The target was a glutaredoxin domain-containing protein from Gammaproteobacteria. Its binding site comprised a stretch of β-strand and the helices and loops beside it.

Target sequence: MSDITIYSRTPCGYCSLAKRLLKDRGLAFHEVDLTTQSNIERELVTRTGQRTVPQIFIGDRFIGGYTELALLIRDGRLTSMLAG

The starting binder was a 125-residue nanobody: QVQLVESGGGSVQAGGSLRLSCAASGTTVSHLNMGWFRQAPGKEREGVAALNTIRDEPYYADSVKGRFTVSLDNAKNTVYLQMNSLKPEDTALYYCAAADYFSRRPFDEDRYKYWGQGTQVTVSA

A model of the two together, with the target as the first chain:
């Protein structure tokens, strides 16, 4: 079992689109809104090397942002990555 | 357990070509960020090529751009490095590596969790 985590800000169009993609497929996710969480944001940027949002994880695995999520869904690969 | 096994190394004259292979077992290469690194005698190991398998995007070191091509064969669970127009300065031990971390820094060695033992490439003048 692997959990999906989305690191987001408000407002953020691509964050909303990423969450919508997951909701449309009935997939649960944990959201961490960075707008009010500056210490978590600093830790995330150190971890991934990126300041942009959304930042999407499957377990500890950093997948990228909206584009990467959309590609995994389009190509039918998201389910297998969640399983393993 | 994950294993990466390189093959295809050898000796070639300058201007020649070689294709390196990295066969994976215990994992699916299209679920990983795949990279090729090399270490020449007396030098630090450096990134050569990488493939973001989610985006299908290759990255190349400036020293090899236009001469080397990274590619993936899903059916064989194998990553290739096609090396054309080889130069003596390409002489090195070449490593295949894999990361389950898709970041914008494809040559950050600390992100690569799995490594092969390396295959020697020797380019003579």
């Amino acid at each position: 079992m692997s959990d999906i985590t989305i690191y987001s800000r408000t407002p953020c169009g691509y964050c909303s689109l990423a969450k919508r993609l997951l909701k449309d497929r009935g997939l649960a996710f944990h959201e961490v809104d960075l707008t009010t969480q500056s210490n978590i944001e600093r830790e995330l940027v150190t971890r991934t090397g990126q300041r942009t949002v959304p930042q999407i994880f499957i377990g500890d695995r950093f997948i990228g942002g909206y584009t990467e999520l959309a590609l995994l869904i389009r190509d039918g690969r998201l389910t297998s990555m969640l399983a393993g | 357990q994950v294993q990466l096994v390189e093959s295809g190394g050898g000796s070639v004259q300058a201007g020649g070509s070689l294709r390196l292979s990295c066969a994976a077992s215990g994992t699916t290469v299209s679920h990983l960020n795949m990279g090729w690194f090399r270490q020449a005698p007396g030098k630090e190991r450096e990134g050569v090529a990488a493939l973001n398998t989610i985006r299908d995007e290759p990255y190349y070191a400036d020293s090899v751009k236009g001469r080397f091509t990274v590619s993936l064969d899903n059916a064989k669970n194998t990553v290739y490095l096609q090396m054309n127009s080889l130069k003596p300065e390409d002489t090195a031990l070449y490593y295949c590596a894999a990361a389950d971390y898709f970041s914008r820094r494809p040559f950050d060695e600390d992100r690569y969790k799995y490594w092969g033992q390396g295959t020697q490439v020797t380019v003579s003048a």

Residues are numbered sequentially along each chain, without an antibody numbering scheme. In the starting complex, CDR1 and CDR2 lay mainly against the target's helical residues from Glu68 to Met81, while CDR3 followed the strand from Arg61 to Ile63 and reached Arg47 and Gln50. All structures and outcomes described here were computed, and none was measured.

## Arg105→Gly

Binder Arg105, in CDR3, had no persistent contact with the target in the starting design. With glycine there, the nanobody was predicted to grip the target about as well, and the starting design remained the current lead. Gly105 also made no lasting contact. Binder Phe102 lost its backbone hydrogen bond to target Phe62 and its packing against Ile63, so the contacts did not explain the even outcome.

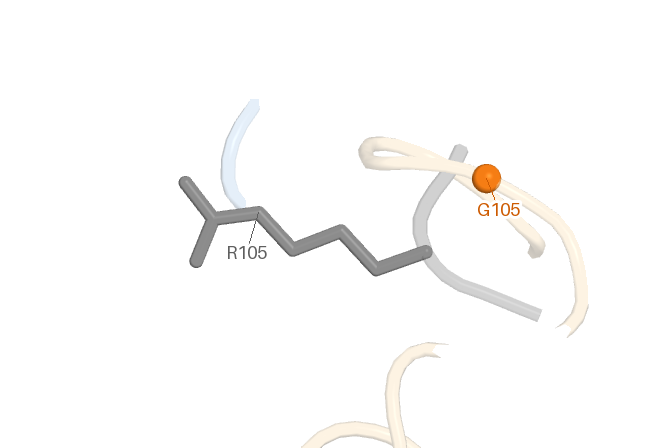
Arg105→Gly, with the old side chain in gray and the new in orange; target residues, blue in other close-ups, are too distant to appear. In every panel, a dashed line is a polar contact in that particular model; some don't hold up in repeat predictions, and the text doesn't count them.

## Arg55→Ala

In CDR2, Arg55 lay against target Glu68 and formed a salt bridge with it. With alanine installed, the design was modelled as a far inferior binder and was discarded. No reliable bound arrangement emerged, plausibly because a methyl group offers neither the reach nor the charge to pair with a glutamate.

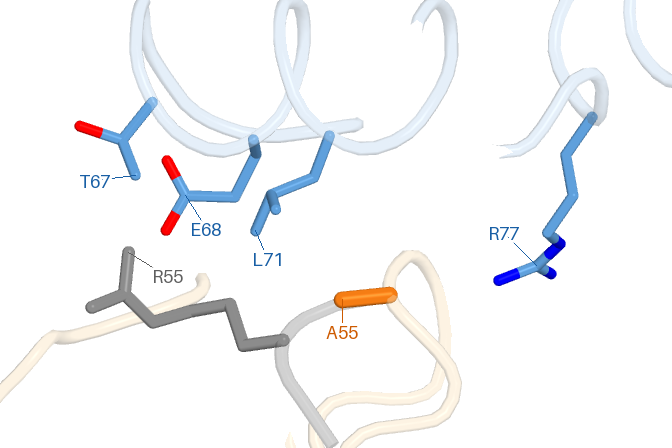
Arg55→Ala beside target Thr67, Glu68, Leu71 and Arg77.

## Ile54→Lys

The adjacent CDR2 residue, Ile54, nestled against target Ile63, Glu68 and Leu72. The predicted affinity of the lysine variant came out far behind that of the current lead, and its position on the target was uncertain. The cost of burying a charge against isoleucine and leucine probably outweighed any attraction to Glu68.

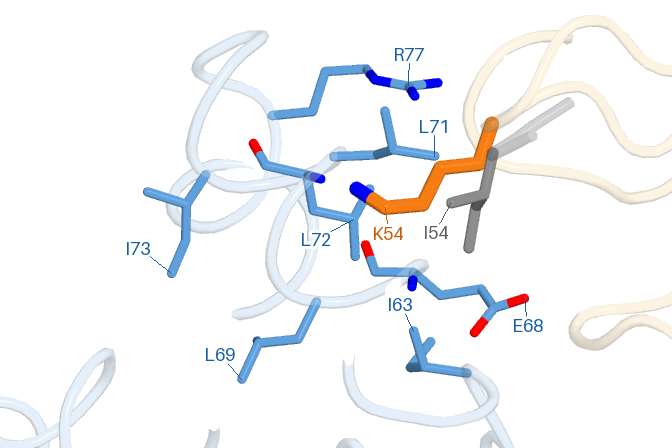
Ile54→Lys laid onto the earlier design's pose, among target residues including Ile63, Glu68, Leu71, Leu72 and Arg77.

## Ser30→Asp

Ser30, in CDR1, made a backbone hydrogen bond to target Arg77. The aspartate variant was expected to bind much more weakly than the current lead, and it could not be placed with confidence. The contacts offered no clear reason, since a backbone bond need not depend on the side chain and a nearby arginine might have suited an acid.

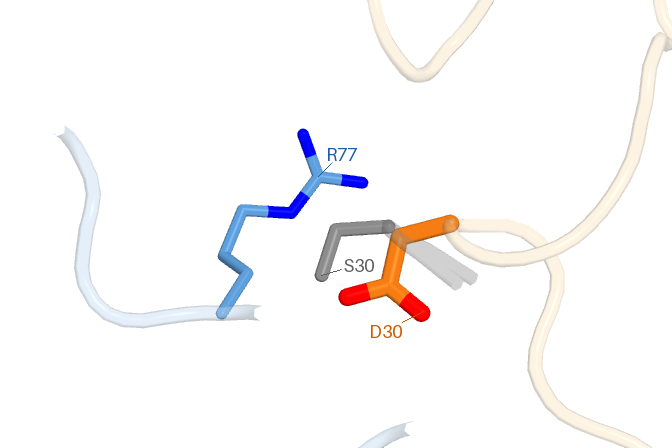
Ser30→Asp next to target Arg77.

## Asp100→Thr

Asp100, in CDR3, rested against target Arg61 without forming a salt bridge. Threonine was a predicted upgrade to binding, and this variant became the current lead. Thr100 kept the packing and added a backbone-to-backbone hydrogen bond with target Phe62. Elsewhere, binder His31 gained a hydrogen bond to target Arg61, and binder Lys113 a salt bridge with target Asp60. The β-branched threonine may have favored an extended backbone along the target strand, while removing a negative charge may have eased repulsion from Asp60.

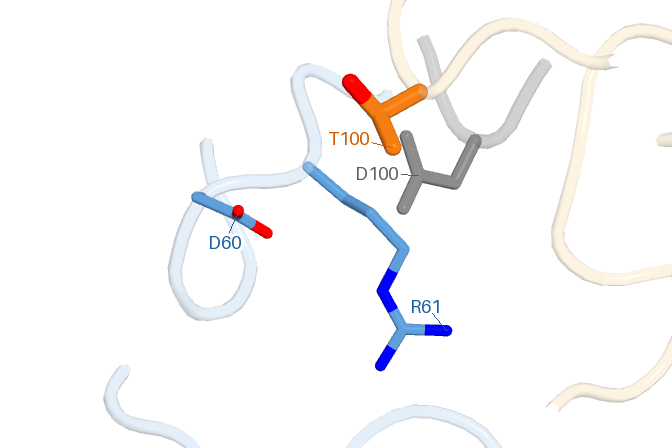
Asp100→Thr with target Asp60 and Arg61.

## Phe102→Trp

Phe102, in CDR3, paired its backbone with that of target Phe62 and leaned on Ile63. With tryptophan, the binder was predicted to grip the target far worse than the Thr100 lead. It adopted no well-defined binding mode, perhaps because the larger indole could not fit while the backbones stayed paired.

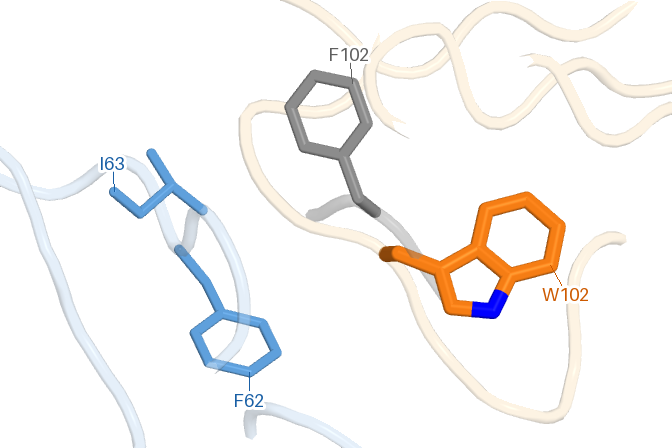
Phe102→Trp against target Phe62 and Ile63.

## Phe102→Leu

Leucine replaced the same ring, which lay on target Ile63, with a smaller aliphatic group. Once installed, it gave a far inferior binder in the prediction, with no dependable placement on the target. Hydrophobicity alone appeared insufficient, and the result with tryptophan suggested that shape and size both mattered.

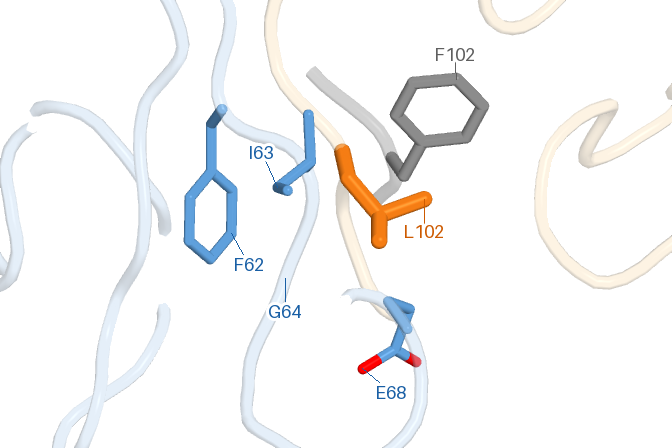
Phe102→Leu with target Phe62, Ile63, Gly64 and Glu68.

## His31→Asn

In the current lead, CDR1 His31 hydrogen-bonded to target Arg61 and Ser80 and packed against Ser80 and Met81. The computed affinity of the asparagine variant fell far behind, and the geometry of its complex was unresolved. Asparagine can also form hydrogen bonds, but it probably lacked the reach and ring surface to serve both strand and helix.

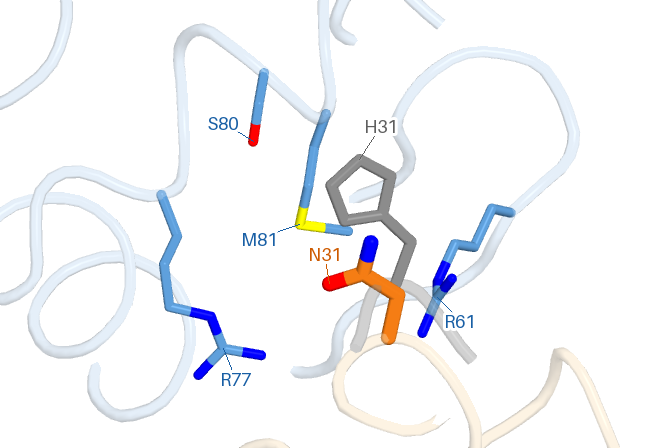
His31→Asn amid target Arg61, Arg77, Ser80 and Met81.

## Phe102→Val

This substitution put a short, β-branched side chain where binder Phe102 met target Phe62 and Ile63. The variant was expected to bind far more weakly than the current lead and yielded no trustworthy complex. Valine's preference for strands apparently did not compensate for the missing ring, consistent with a specific fit for phenylalanine.

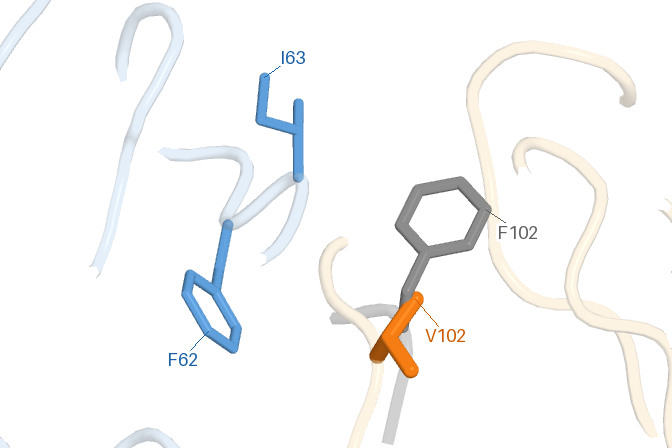
Phe102→Val beside target Phe62 and Ile63.

## Arg55→Tyr

Tyrosine exchanged binder Arg55, the salt-bridge partner of target Glu68, for a neutral aromatic residue. This amounted to a severe downgrade in predicted binding, and the nanobody's orientation was left in doubt. Bulk and a hydroxyl group seemed no better able than alanine to stand in for a positive charge.

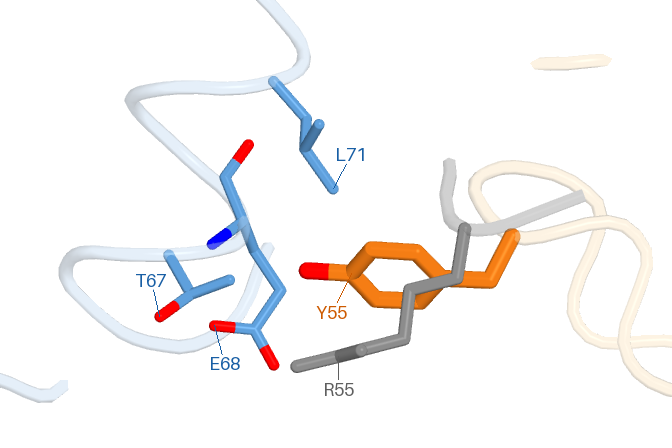
Arg55→Tyr near target Thr67, Glu68 and Leu71.

## Arg55→Asn

Asparagine placed a short, neutral amide at the same CDR2 position opposite target Glu68. With it, the binder's modelled grip was far worse, and no convincing docked structure was found. Small, aromatic and polar replacements had now fared alike, pointing to arginine's charge and length as the likely requirements.

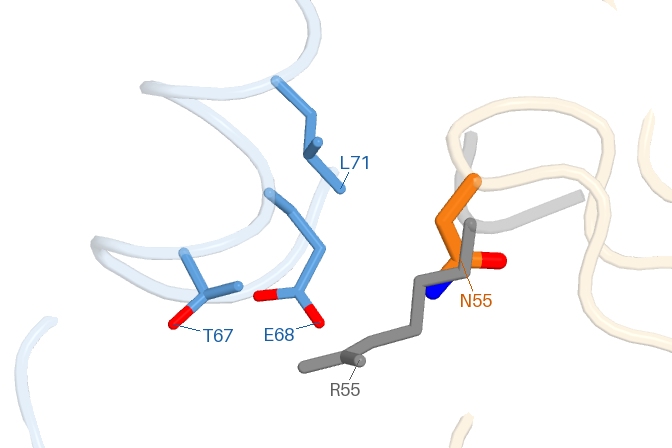
Arg55→Asn near target Thr67, Glu68 and Leu71.

## Tyr101→Leu

In the current lead, which still carried only Asp100→Thr, CDR3 Tyr101 hydrogen-bonded to target Arg47 and packed against Arg47, Thr48 and Phe62. With leucine installed, the design was predicted to be an inferior binder and was not retained. Leu101 touched only Phe62, apparently giving up the helix contacts with nothing in return.

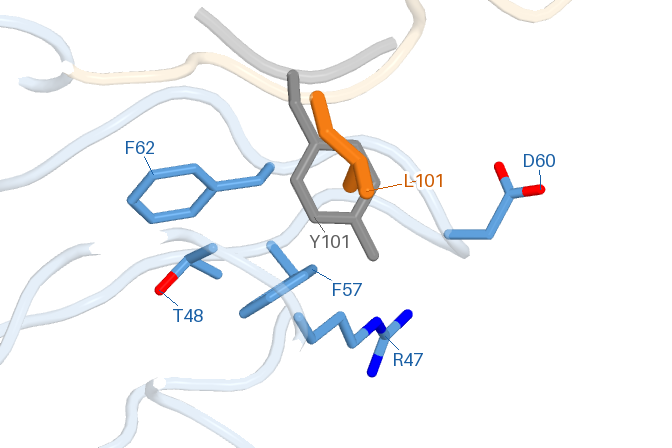
Tyr101→Leu among target Arg47, Thr48, Phe57, Asp60 and Phe62.

## Tyr101→Ser

Serine removed the ring with which binder Tyr101 spanned target Arg47, Thr48 and Phe62, placing a hydroxyl close to the main chain. The variant's predicted affinity came out ahead, and it became the current lead, with Thr100 retained.

Ser101 still touched target Phe62 and now hydrogen-bonded to its backbone. Binder His31 and Thr100 made backbone hydrogen bonds to target Arg61, in place of their earlier bonds to Arg61 and Phe62, respectively. Binder Ile54 gained a backbone bond to target Arg77, while binder Arg111 lost its bond to the backbone of target Arg47. Leucine and serine both surrendered the tyrosine's helix contacts, so the difference probably lay in serine's bond to the strand and the accompanying rearrangement.

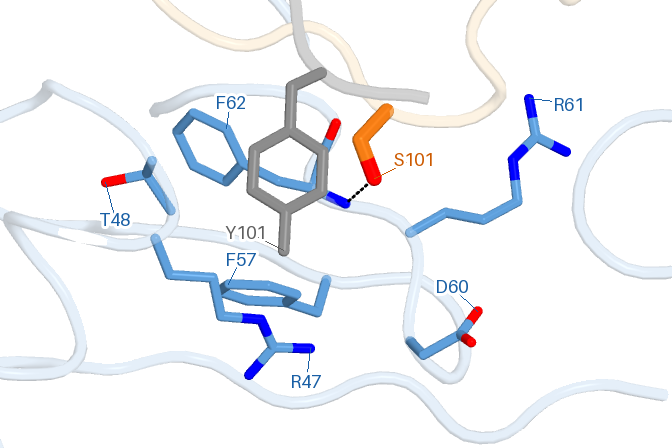
Tyr101→Ser among target Arg47, Thr48, Phe57, Asp60, Arg61 and Phe62.

## Arg111→Ala

Arg111, in CDR3, now hydrogen-bonded to the backbone of target Thr46 and lay against Arg47. The alanine variant was expected to bind more tightly and became the current lead, carrying Thr100 and Ser101 forward. Ala111 had no stable contact with the target, so new contacts did not account for the gain. Relief of repulsion between the two arginines was one possible explanation.

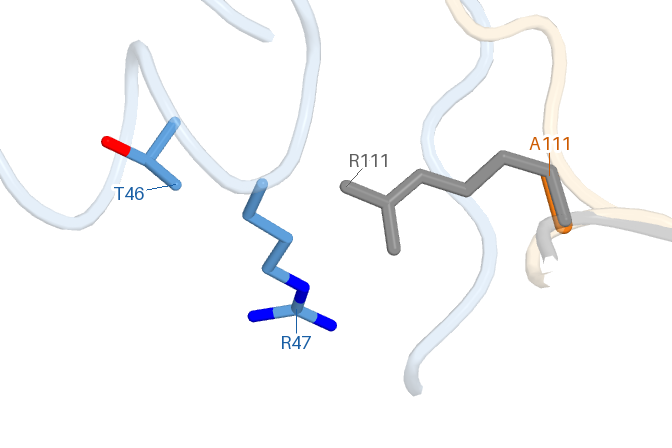
Arg111→Ala with target Thr46 and Arg47.

## Arg55→Tyr in a different background

Tyrosine was tried at binder position 55 with Ser101 and Ala111 now present, in a lead whose Arg55 still formed a salt bridge with target Glu68. It was again a large predicted downgrade, without a credible bound structure. The remodelled CDR3 had apparently not reduced the dependence on this charge pair.

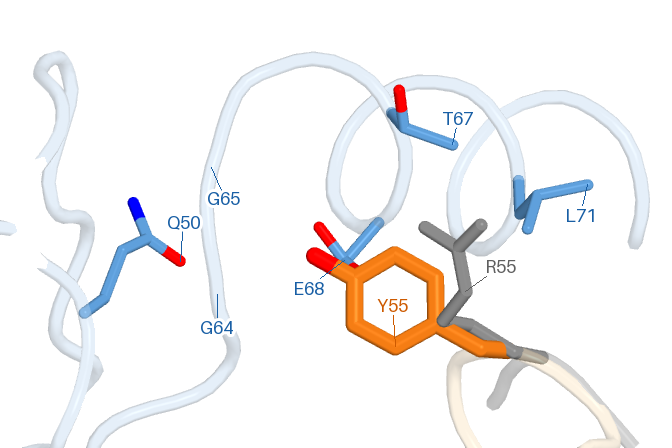
Arg55→Tyr laid onto the earlier design's pose, with target Gln50, Gly64, Gly65, Thr67, Glu68 and Leu71.

## Arg105→Ser

Although unengaged at the start, binder Arg105 hydrogen-bonded to the backbone of target Thr46 in the current lead. With serine, the nanobody was predicted to grip far worse. Ser105 made no consistent contact, and other CDR3 hydrogen bonds disappeared: those from Thr100 to target Arg61, Ser101 to target Phe62, and Arg104 to target Thr48. Binder Thr100 did regain its backbone pairing with Phe62. Arg105 had probably come to anchor the loop, which would explain why glycine was tolerated before that contact existed.

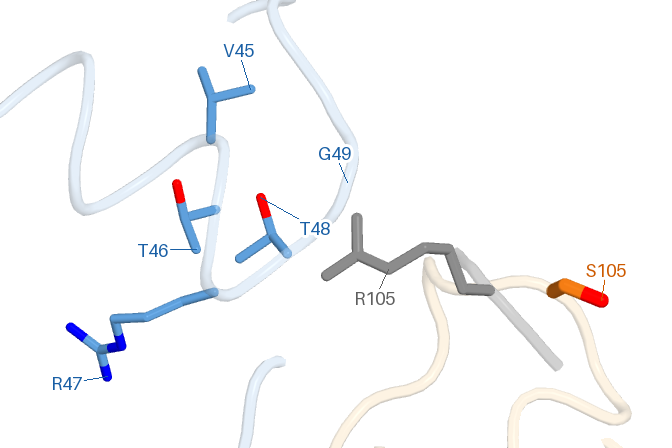
Arg105→Ser alongside target Val45, Thr46, Arg47, Thr48 and Gly49.

## Arg105→Leu

Leucine kept more of binder Arg105's bulk, but its side chain could not bond to the backbone of target Thr46. With it installed, the design was modelled as an inferior binder, and the current lead stood. Leu105 packed against target Gly49, and binder Ser103 gained a hydrogen bond to the backbone of target Thr48. These contacts may explain why the loss was smaller than with serine.

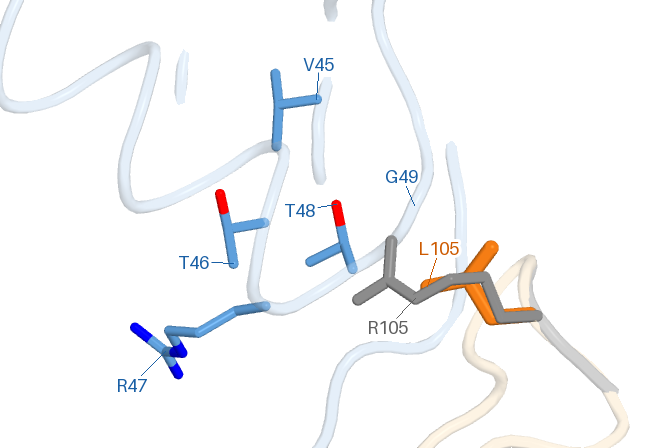
Arg105→Leu alongside target Val45, Thr46, Arg47, Thr48 and Gly49.

## The resulting design and the target's preferences

The best design was Asp100→Thr + Tyr101→Ser + Arg111→Ala. It was predicted to bind far better than the starting nanobody, and its interface was modelled with confidence.

Final sequence: QVQLVESGGGSVQAGGSLRLSCAASGTTVSHLNMGWFRQAPGKEREGVAALNTIRDEPYYADSVKGRFTVSLDNAKNTVYLQMNSLKPEDTALYYCAAATSFSRRPFDEDAYKYWGQGTQVTVSA

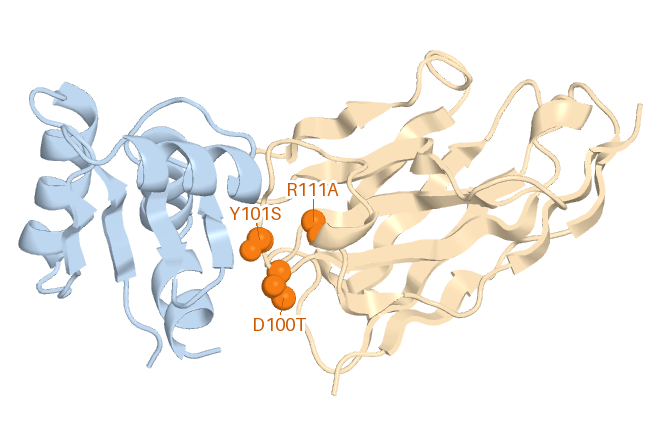
The final complex, with the target in pale blue, the binder in pale orange and the side chains of Asp100→Thr + Tyr101→Ser + Arg111→Ala as orange spheres.

Against the target's helices, the predictions favored hydrophobic Ile54 on the patch formed by target Ile63, Leu71 and Leu72, and long, cationic Arg55 at target Glu68. They also favored the ring of His31 at target Ser80 and Met81, with the backbones of binder Ser30, Thr53 and Ile54 bonding to target Arg77.

Along the target strand from Arg61 to Ile63, they favored small, neutral, hydroxyl-bearing residues at binder positions 100 and 101, followed by phenylalanine at 102. Further along CDR3, Arg105 was preferred once it reached target Thr46, and alanine was preferred to arginine at 111. Binder Arg104 engaged target Thr48, Gly49, Gln50 and Glu68, but was never varied.

The changes to avoid, on these predictions, were an acid at binder position 30, a shorter amide at 31, a positive charge at 54, a neutral residue at 55, leucine at 101, a larger or aliphatic side chain at 102, and loss of an engaged arginine at 105.